Design review of an antibody Fv against a putative bacterial pterin-4-alpha-carbinolamine dehydratase

The starting design is an antibody Fv that sits on a putative bacterial pterin-4-alpha-carbinolamine dehydratase mainly through its light chain (LC), with a smaller contribution from its heavy chain (HC).

Target sequence: MSKTLSDTDLTTALADLTGWAQDGRAIHRSFKFADFPAAWGFMTRVALMAEKADHHPDWSNSYNRVEVALTSHDAGGVTERDIALAKKINAALES

Starting design: VH: EVQLVQSGAEVKKPGSSVKVSCKASGGTFRDYTISWVRQAPGQGLEWMGVIVLLNGRTDYAQKFQGRVTITADESTSTAYMELSSLRSEDTAVYYCARVPAVDTPDPVTYWGQGTLVTVSS VL: NFMLTQPHSVSESPGKTVTISCTRSSGGIRLFIVQWYQQRPGSAPTTVIYRASERPSGVPDRFSGSIDSSSNSASLTISGLKTEDEADYYCQSDGSSPNAWVFGGGTKLTVL

Predicted structure:
Amino acid sequence: MSKTLSDTDLTTALADLTGWAQDGRAIHRSFKFADFPAAWGFMTRVALMAEKADHHPDWSNSYNRVEVALTSHDAGGVTERDIALAKKINAALES
Amino acid sequence: EVQLVQSGAEVKKPGSSVKVSCKASGGTFRDYTISWVRQAPGQGLEWMGVIVLLNGRTDYAQKFQGRVTITADESTSTAYMELSSLRSEDTAVYYCARVPAVDTPDPVTYWGQGTLVTVSS
Amino acid sequence: NFMLTQPHSVSESPGKTVTISCTRSSGGIRLFIVQWYQQRPGSAPTTVIYRASERPSGVPDRFSGSIDSSSNSASLTISGLKTEDEADYYCQSDGSSPNAWVFGGGTKLTVL
Repeated sequence: MSKTLSDTDLTTALADLTGWAQDGRAIHRSFKFADFPAAWGFMTRVALMAEKADHHPDWSNSYNRVEVALTSHDAGGVTERDIALAKKINAALES
Repeated sequence: EVQLVQSGAEVKKPGSSVKVSCKASGGTFRDYTISWVRQAPGQGLEWMGVIVLLNGRTDYAQKFQGRVTITADESTSTAYMELSSLRSEDTAVYYCARVPAVDTPDPVTYWGQGTLVTVSS
Repeated sequence: NFMLTQPHSVSESPGKTVTISCTRSSGGIRLFIVQWYQQRPGSAPTTVIYRASERPSGVPDRFSGSIDSSSNSASLTISGLKTEDEADYYCQSDGSSPNAWVFGGGTKLTVL
């Protein structure tokens, strides 16, 4: 049972999450890649991470750009699960 | 034919401001971004910031945050970079560079000719 | 934040081949834009390679670009060196967000 982060804990968590910002009851990040194959490859890797975590983003893609939003619908806001997935998503940029 | 034509060289005193223009021709102006890059004598290229011409959004390098302002005027197809509180270490050649903001057949970066700004007493 | 590392200088004789490396400190280089610029003394930079490996119209086919994912680096290779190739060469990449450009430190190519 995941609990939404307090405003203080969310602010602290976002300070260490490059590129992510609060957007209402979600956190979001915009990504820009070299081309569509790079963007699609990134999304494919994230999709596998999301399935393994049983936690899936709300996202879209247009050519080399990807928009990702994370929230925990069952909790009505951002939980530690969203923060954990955002960290893994950022780590996918390393390879 | 793509051309970026910049304003002429300037000599400025410390503490003053400079505003460099970059007139872009070729293509549809709002389809691009304009980045500003400077080069101090004998040094490498240093990115200063960018304007997305479609919507006017700007991003600045942390080093220049608070001192640089990038603007654009679509009616004249001209971008501007203003640097305030000038110091001697701001002496450099300032370049504008154009990059597609949308998917386009010609993704090549084109550079202006450069504008020398000399800051001296 | 990331850095691009280039050798400070390289030299080679006319007719030979030189390779200039550009190593990205973080973020998989194959995921991001990679550009190469040539700057002759007193002149503005010009693009010689875009999208890591493509040449703009008018750039000779002796200029080529490549990516090596295992070393997280890009390379500019110039074959059949000519004295006119003597210039500074910069690699450039960006992060996926924000829209910041990062340049390598530049490489001075000497053709003797």

Numbering is sequential along each chain, and residues without an HC or LC label belong to the target. CDR-L1 lies against Phe33, Ala34 and the C-terminal stretch from Leu93 to Ser95. CDR-L3 follows the strand from Arg29 to Lys32, and CDR-H3 reaches Tyr63. All structures and effects on binding are computed rather than measured, reflecting how a structure prediction model rates the interface. Each round mutates the parent, the best design so far.

Round 1 changes LC Leu31 to Ile, LC Ile33 to Trp and LC Ser97 to Trp. The leucine rests on Phe33 and Leu93 and pairs backbones with Ala34, the isoleucine grazes Lys32 through Ala34, and the serine hydrogen-bonds to Arg29 and Ser30. Predicted binding is far weaker. No reliable pose emerges, though two tryptophans may be too bulky here.

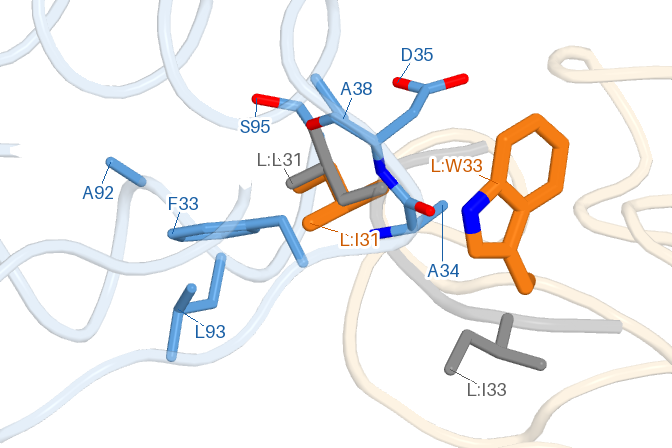
LC Leu31 to Ile and LC Ile33 to Trp are overlaid on the parent's pose, with old side chains gray, new ones orange and target residues, including Phe33, Ala34 and Leu93, blue. The close-ups each come from a single predicted structure, whose polar contacts are dashed; the text counts only contacts that most of the models share.

Round 2 takes LC Leu31 to Pro and both LC Ser96 and LC Ser97 to Asn. LC Ser96 lies against Phe31 and shares a backbone hydrogen bond with Lys32. The result is a predicted loss. The pose is uncertain, but proline lacks an amide hydrogen and could disturb the pairing with Ala34.

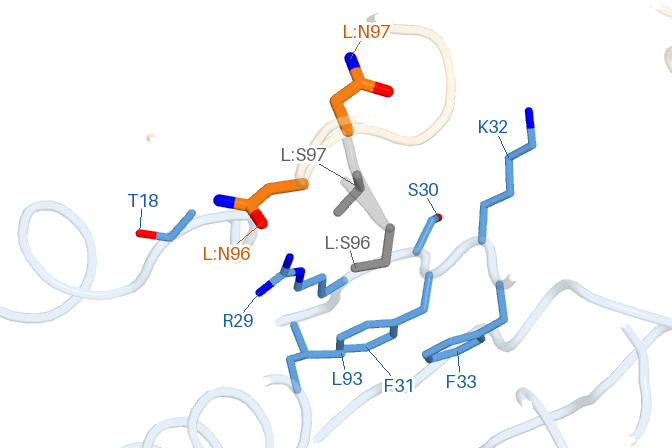
LC Ser96 to Asn and LC Ser97 to Asn are overlaid on the parent's pose beside Arg29 through Lys32.

Round 3 changes LC Phe32, which touches Leu93, to Ile, along with the strand-binding LC Ser96 to Ile and LC Ser97 to Gln. This is predicted to weaken binding greatly. Without a dependable pose, the cause stays open.

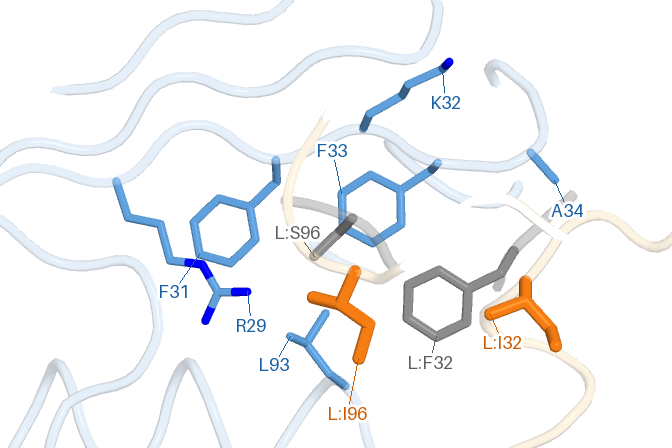
LC Ser96 to Ile and LC Phe32 to Ile are overlaid on the parent's pose near Phe31 and Leu93.

Round 4 alters both side chains resting on Leu93, LC Leu31 to Ile and LC Phe32 to Trp, plus LC Ser96 to Ala beside Phe31. A large predicted loss follows. The Fv cannot be placed with confidence, perhaps because the new shapes fit poorly around Leu93.

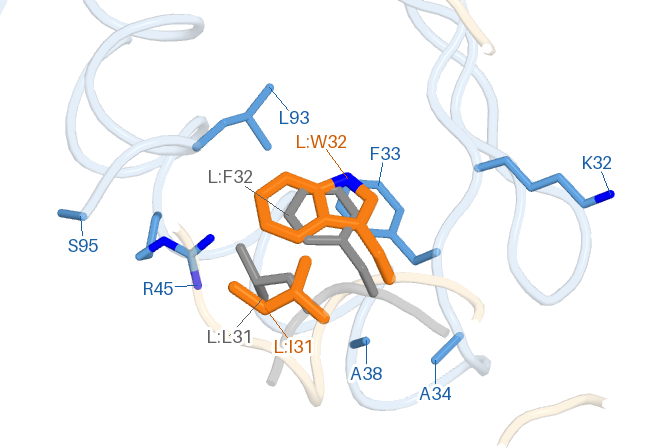
LC Leu31 to Ile and LC Phe32 to Trp appear near Phe33 and Leu93.

Round 5 changes LC Arg30 to His and LC Ser96, on the strand, to Gly. The arginine bonds to the Ser95 backbone but sits near the like-charged Arg45. Predicted binding is essentially unchanged, and the parent stays. The histidine only brushes Ala34 and Ser95, and the glycine Arg29 and Ser30, so relief from repulsion may offset lost contacts.

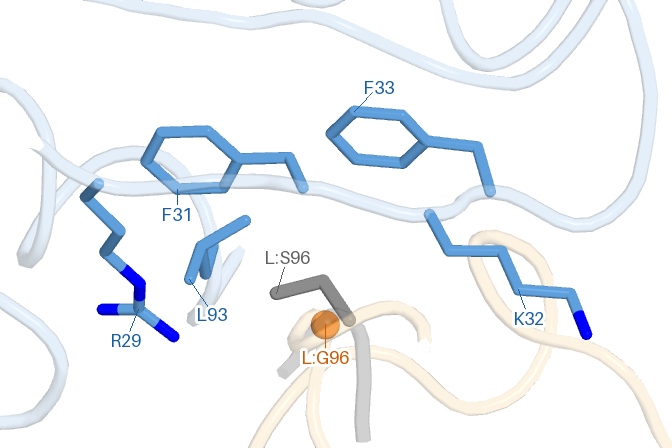
LC Ser96 to Gly appears beside Arg29, Phe31 and Lys32.

Round 6 combines HC Asp103 to Asn, LC Gly27 to Ser and LC Asp94 to Glu. The original residues respectively touch Tyr63, bond through the backbone to Glu94 and form a salt bridge with Lys32. The variant is far inferior by the score. No trustworthy pose explains why such conservative mutations cost so much.

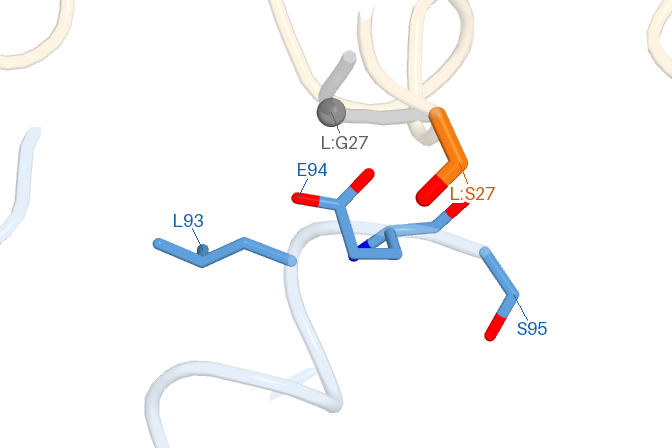
LC Gly27 to Ser is overlaid on the parent's pose beside Leu93, Glu94 and Ser95.

Round 7 takes HC Asp103 to Thr, LC Leu31 to Phe and LC Ser96 to Asn, at contacts with Tyr63, Leu93 and Phe31 respectively. These are predicted to diminish binding sharply. The placement is unresolved, although phenylalanine might crowd the leucine's niche.

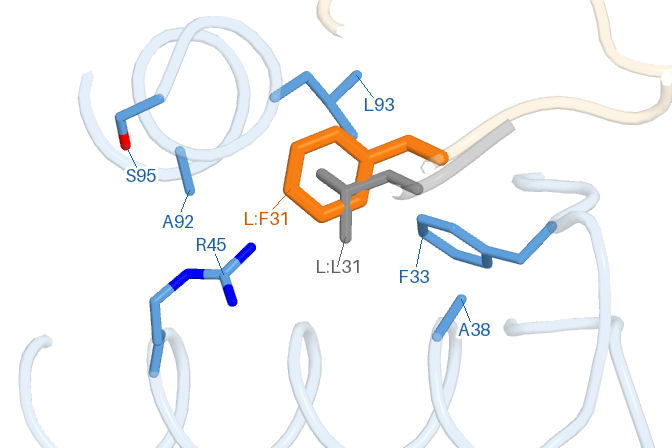
LC Leu31 to Phe appears among Phe33, Ala38 and Leu93.

Round 8 changes LC Arg51, which skims Tyr63, to Phe, and LC Gly95, which has no lasting target contact, to Asp. Predicted binding is much weaker. There is no reliable pose, and the old contacts do not explain the loss.

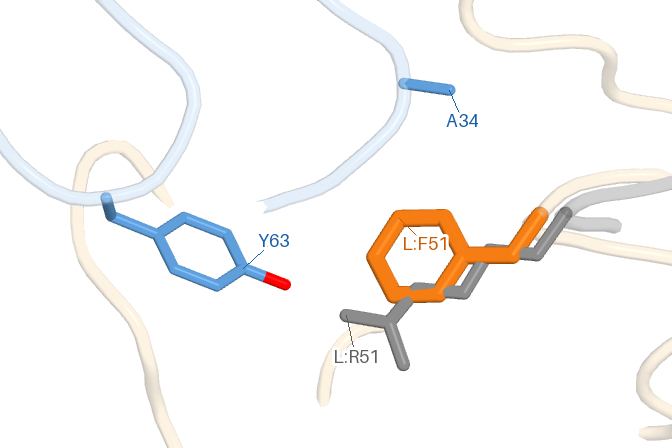
LC Arg51 to Phe appears with Ala34 and Tyr63.

Round 9 pairs LC Ile33 to Phe, at a glancing contact, with LC Asp94 to Ser, at the Lys32 salt bridge. This is predicted to weaken binding. The pose is doubtful, but removing the charge opposite Lys32 plausibly contributes.

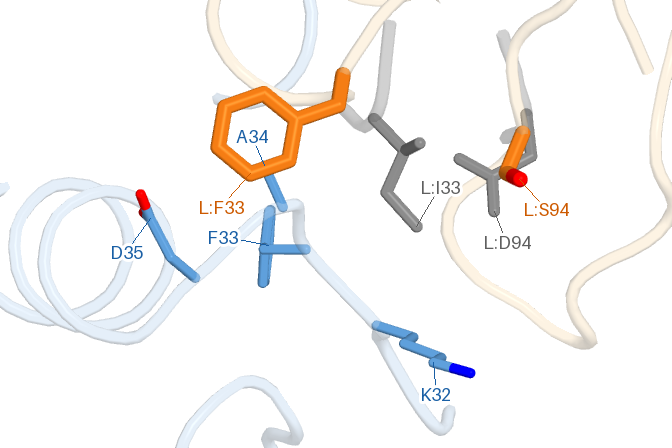
LC Ile33 to Phe and LC Asp94 to Ser appear beside Lys32 through Asp35.

Round 10 repeats LC Ile33 to Phe, now with LC Arg30 to Gln at the Ser95 contact. The predicted loss is large, again without a settled pose. Every variant with an aromatic replacing LC Ile33 loses, which suggests limited room, though none isolates that mutation.

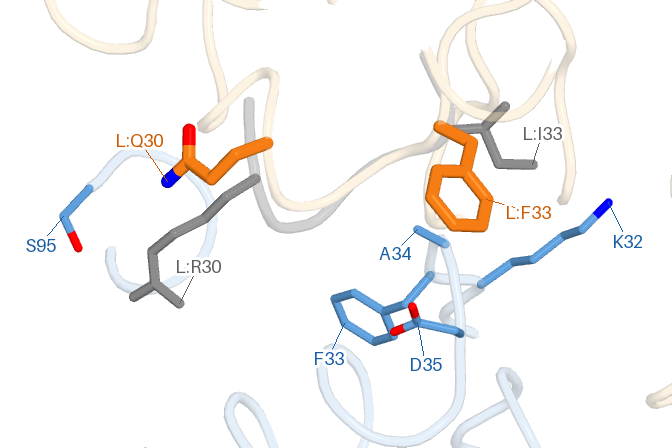
LC Ile33 to Phe and LC Arg30 to Gln appear near Ala34 and Ser95.

Round 11 changes LC Gly28, which pairs backbones with Leu93, to Ile, and LC Asn99, which grazes Lys32, to Asp. Predicted binding is far stronger, and this variant replaces the starting design as parent. The isoleucine keeps the backbone bond and lies across Leu93, Glu94 and Ser95, while the aspartate forms salt bridges with Lys32 and Arg65. LC Pro98 also settles against Phe31, although HC Arg57 now approaches the like-charged Arg65. Added packing and charge pairing probably both help, but their shares cannot be separated.

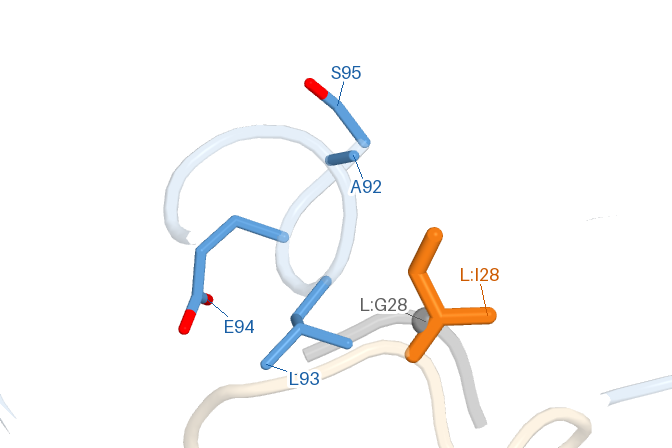
LC Gly28 to Ile appears beside Ala92 through Ser95.

Round 12 takes HC Ala101 to Glu, LC Phe32 to Trp and LC Ile33 to Val. In the new parent, the alanine's backbone bonds to Arg65, the phenylalanine touches Leu93 and the isoleucine rests on Ala34. The variant is far inferior by the score. The glutamate pairs with Arg65 and the tryptophan additionally reaches Lys32 and Phe33, but the valine makes only faint contact and LC Asp94 loses its bridge to Lys32. Those losses may outweigh the additions.

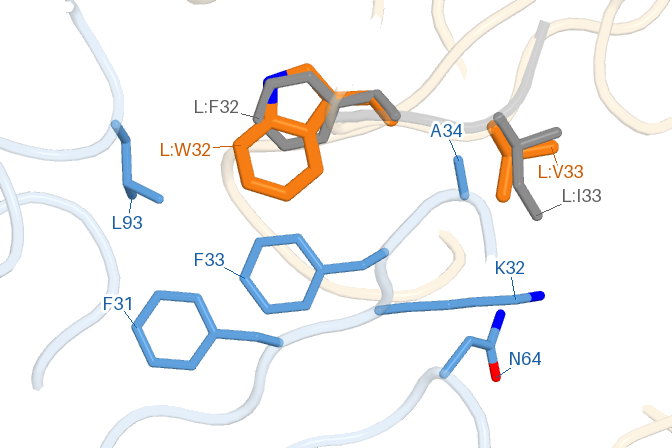
LC Phe32 to Trp and LC Ile33 to Val appear near Lys32, Ala34 and Leu93.

Round 13 changes HC Val99 to Asp, HC Ala101 to Tyr and LC Ser97 to Ile. In this parent only the alanine has a steady contact, its bond to Arg65. The set is predicted to boost binding and is carried forward. HC Asp99 forms a salt bridge with Lys32, the tyrosine keeps the backbone bond while leaning on Arg65, and the isoleucine just brushes Gly19. Fuller engagement of the two basic residues is the likely reason.

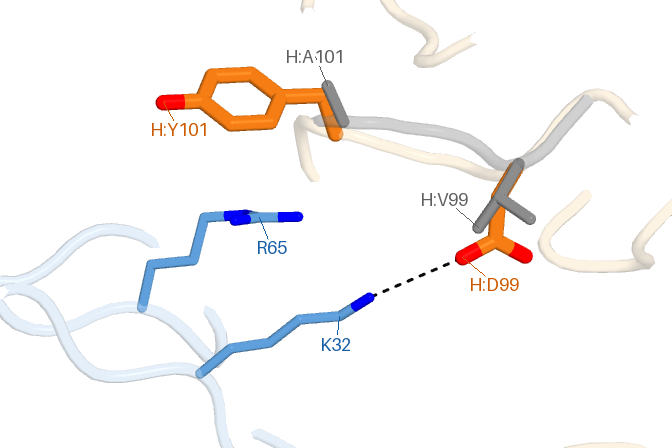
HC Ala101 to Tyr and HC Val99 to Asp appear with Lys32 and Arg65.

Round 14 combines HC Asp103 to Pro, HC Pro105 to Asp and LC Ser96 to Ile. The old aspartate touches Tyr63, the old proline has no stable contact, and the serine's backbone now bonds to Arg29. A predicted gain makes this the parent. All three positions keep their contact patterns, so contacts do not explain the gain. Moving the proline might favorably shape CDR-H3.

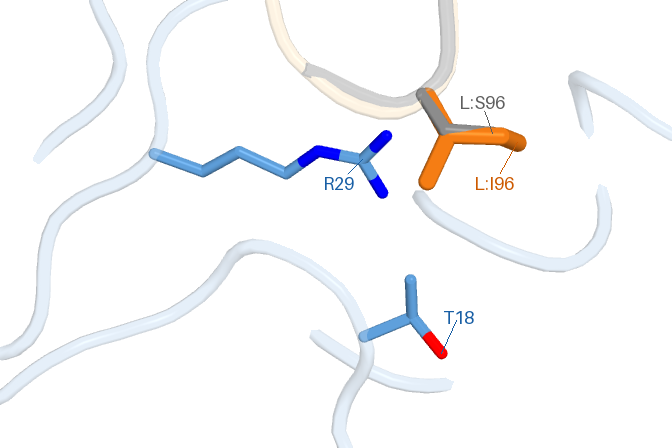
LC Ser96 to Ile appears beside Thr18 and Arg29.

Round 15 changes LC Gly27, whose backbone bonds to Glu94, to Asn, and LC Leu31, which contacts Ala34 and Leu93, to Ile. Predicted binding is weaker. Both backbone bonds survive, the asparagine adds Leu93 packing and a hydrogen bond to Glu94, and the isoleucine adds Phe33. The contacts offer no explanation, but losing glycine's flexibility or adding a beta-branched side chain could strain the loop.

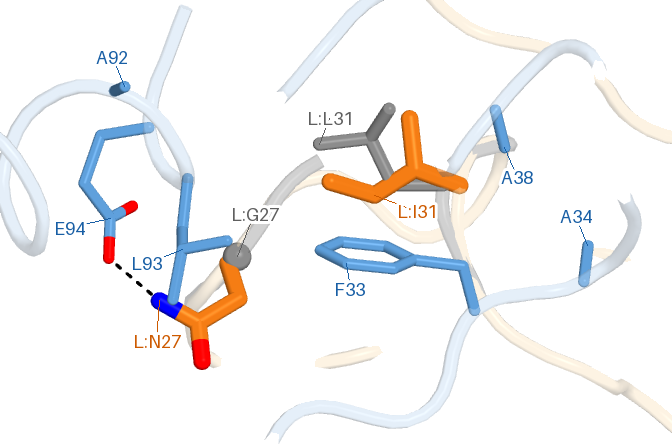
LC Leu31 to Ile and LC Gly27 to Asn appear near Phe33, Leu93 and Glu94.

Round 16 takes LC Ile28 to Ser and LC Leu31 to Met, both at Leu93, and returns LC Asp99, the partner of Lys32 and Arg65, to Asn. This is predicted to diminish binding greatly. The serine has no steady contact, the methionine keeps the Ala34 bond but trades Leu93 for Phe33, and the asparagine only hydrogen-bonds to Arg65. LC Gly27 also releases Glu94, and LC Pro98 leaves Lys32. The loss probably reflects a looser hold on both the C-terminus and the basic pair.

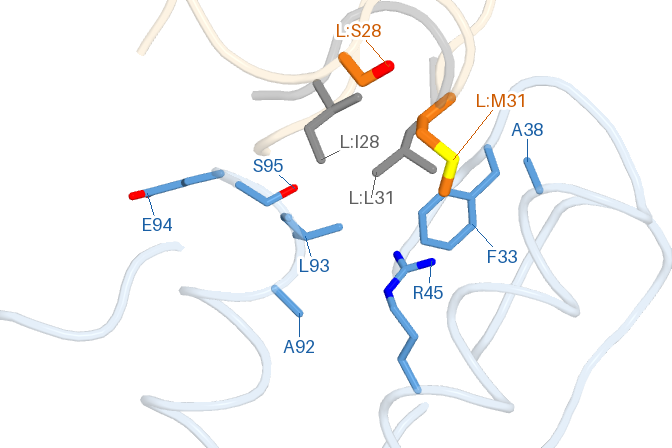
LC Leu31 to Met and LC Ile28 to Ser appear near Phe33 and Leu93 through Ser95.

The best design is the round 14 variant, with a confidently modelled interface and far stronger predicted binding than the start. It carries LC Gly28 to Ile, LC Ser96 to Ile, LC Ser97 to Ile, LC Asn99 to Asp, HC Val99 to Asp, HC Ala101 to Tyr, HC Asp103 to Pro and HC Pro105 to Asp.

Final design: VH: EVQLVQSGAEVKKPGSSVKVSCKASGGTFRDYTISWVRQAPGQGLEWMGVIVLLNGRTDYAQKFQGRVTITADESTSTAYMELSSLRSEDTAVYYCARDPYVPTDDPVTYWGQGTLVTVSS VL: NFMLTQPHSVSESPGKTVTISCTRSSGIIRLFIVQWYQQRPGSAPTTVIYRASERPSGVPDRFSGSIDSSSNSASLTISGLKTEDEADYYCQSDGIIPDAWVFGGGTKLTVL

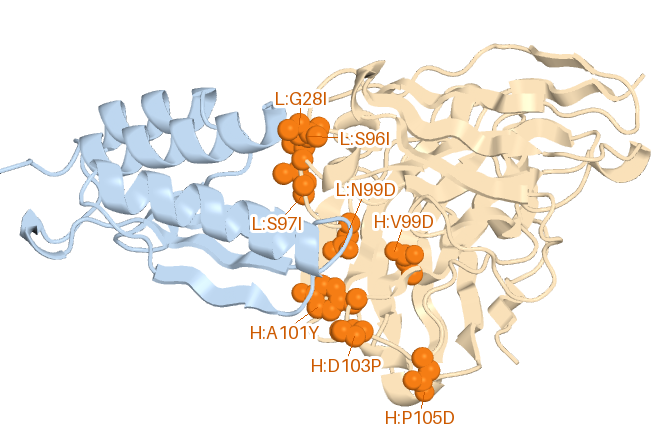
The whole final complex shows the target in pale blue, the binder in pale orange and side chains that differ from the start as orange spheres.

The predictions favor a binder that meets Lys32 and Arg65 with acidic side chains and covers Leu93 with hydrophobic ones. LC Asp94, LC Asp99 and HC Asp99 all pair with Lys32, while LC Asp99 and the aromatic HC Tyr101 engage Arg65. LC Ile28, LC Leu31 and LC Phe32 gather on Leu93. Compact nonpolar residues suit the other contacts, with LC Ile33 on Ala34, LC Pro98 on Ser30 through Lys32 and HC Pro103 on Tyr63. The favored pose also keeps hydrogen bonds from the backbones of LC Gly27, LC Ile28, LC Leu31 and LC Ile96 to Glu94, Leu93, Ala34 and Arg29 respectively.

The predictions disfavor removing the acids around Lys32, adding aromatic bulk at LC Ile33, and replacing LC Gly27, LC Leu31 or LC Phe32, even with similar residues or ones that add contacts. Because every round combines mutations, each of these single-position preferences remains an inference.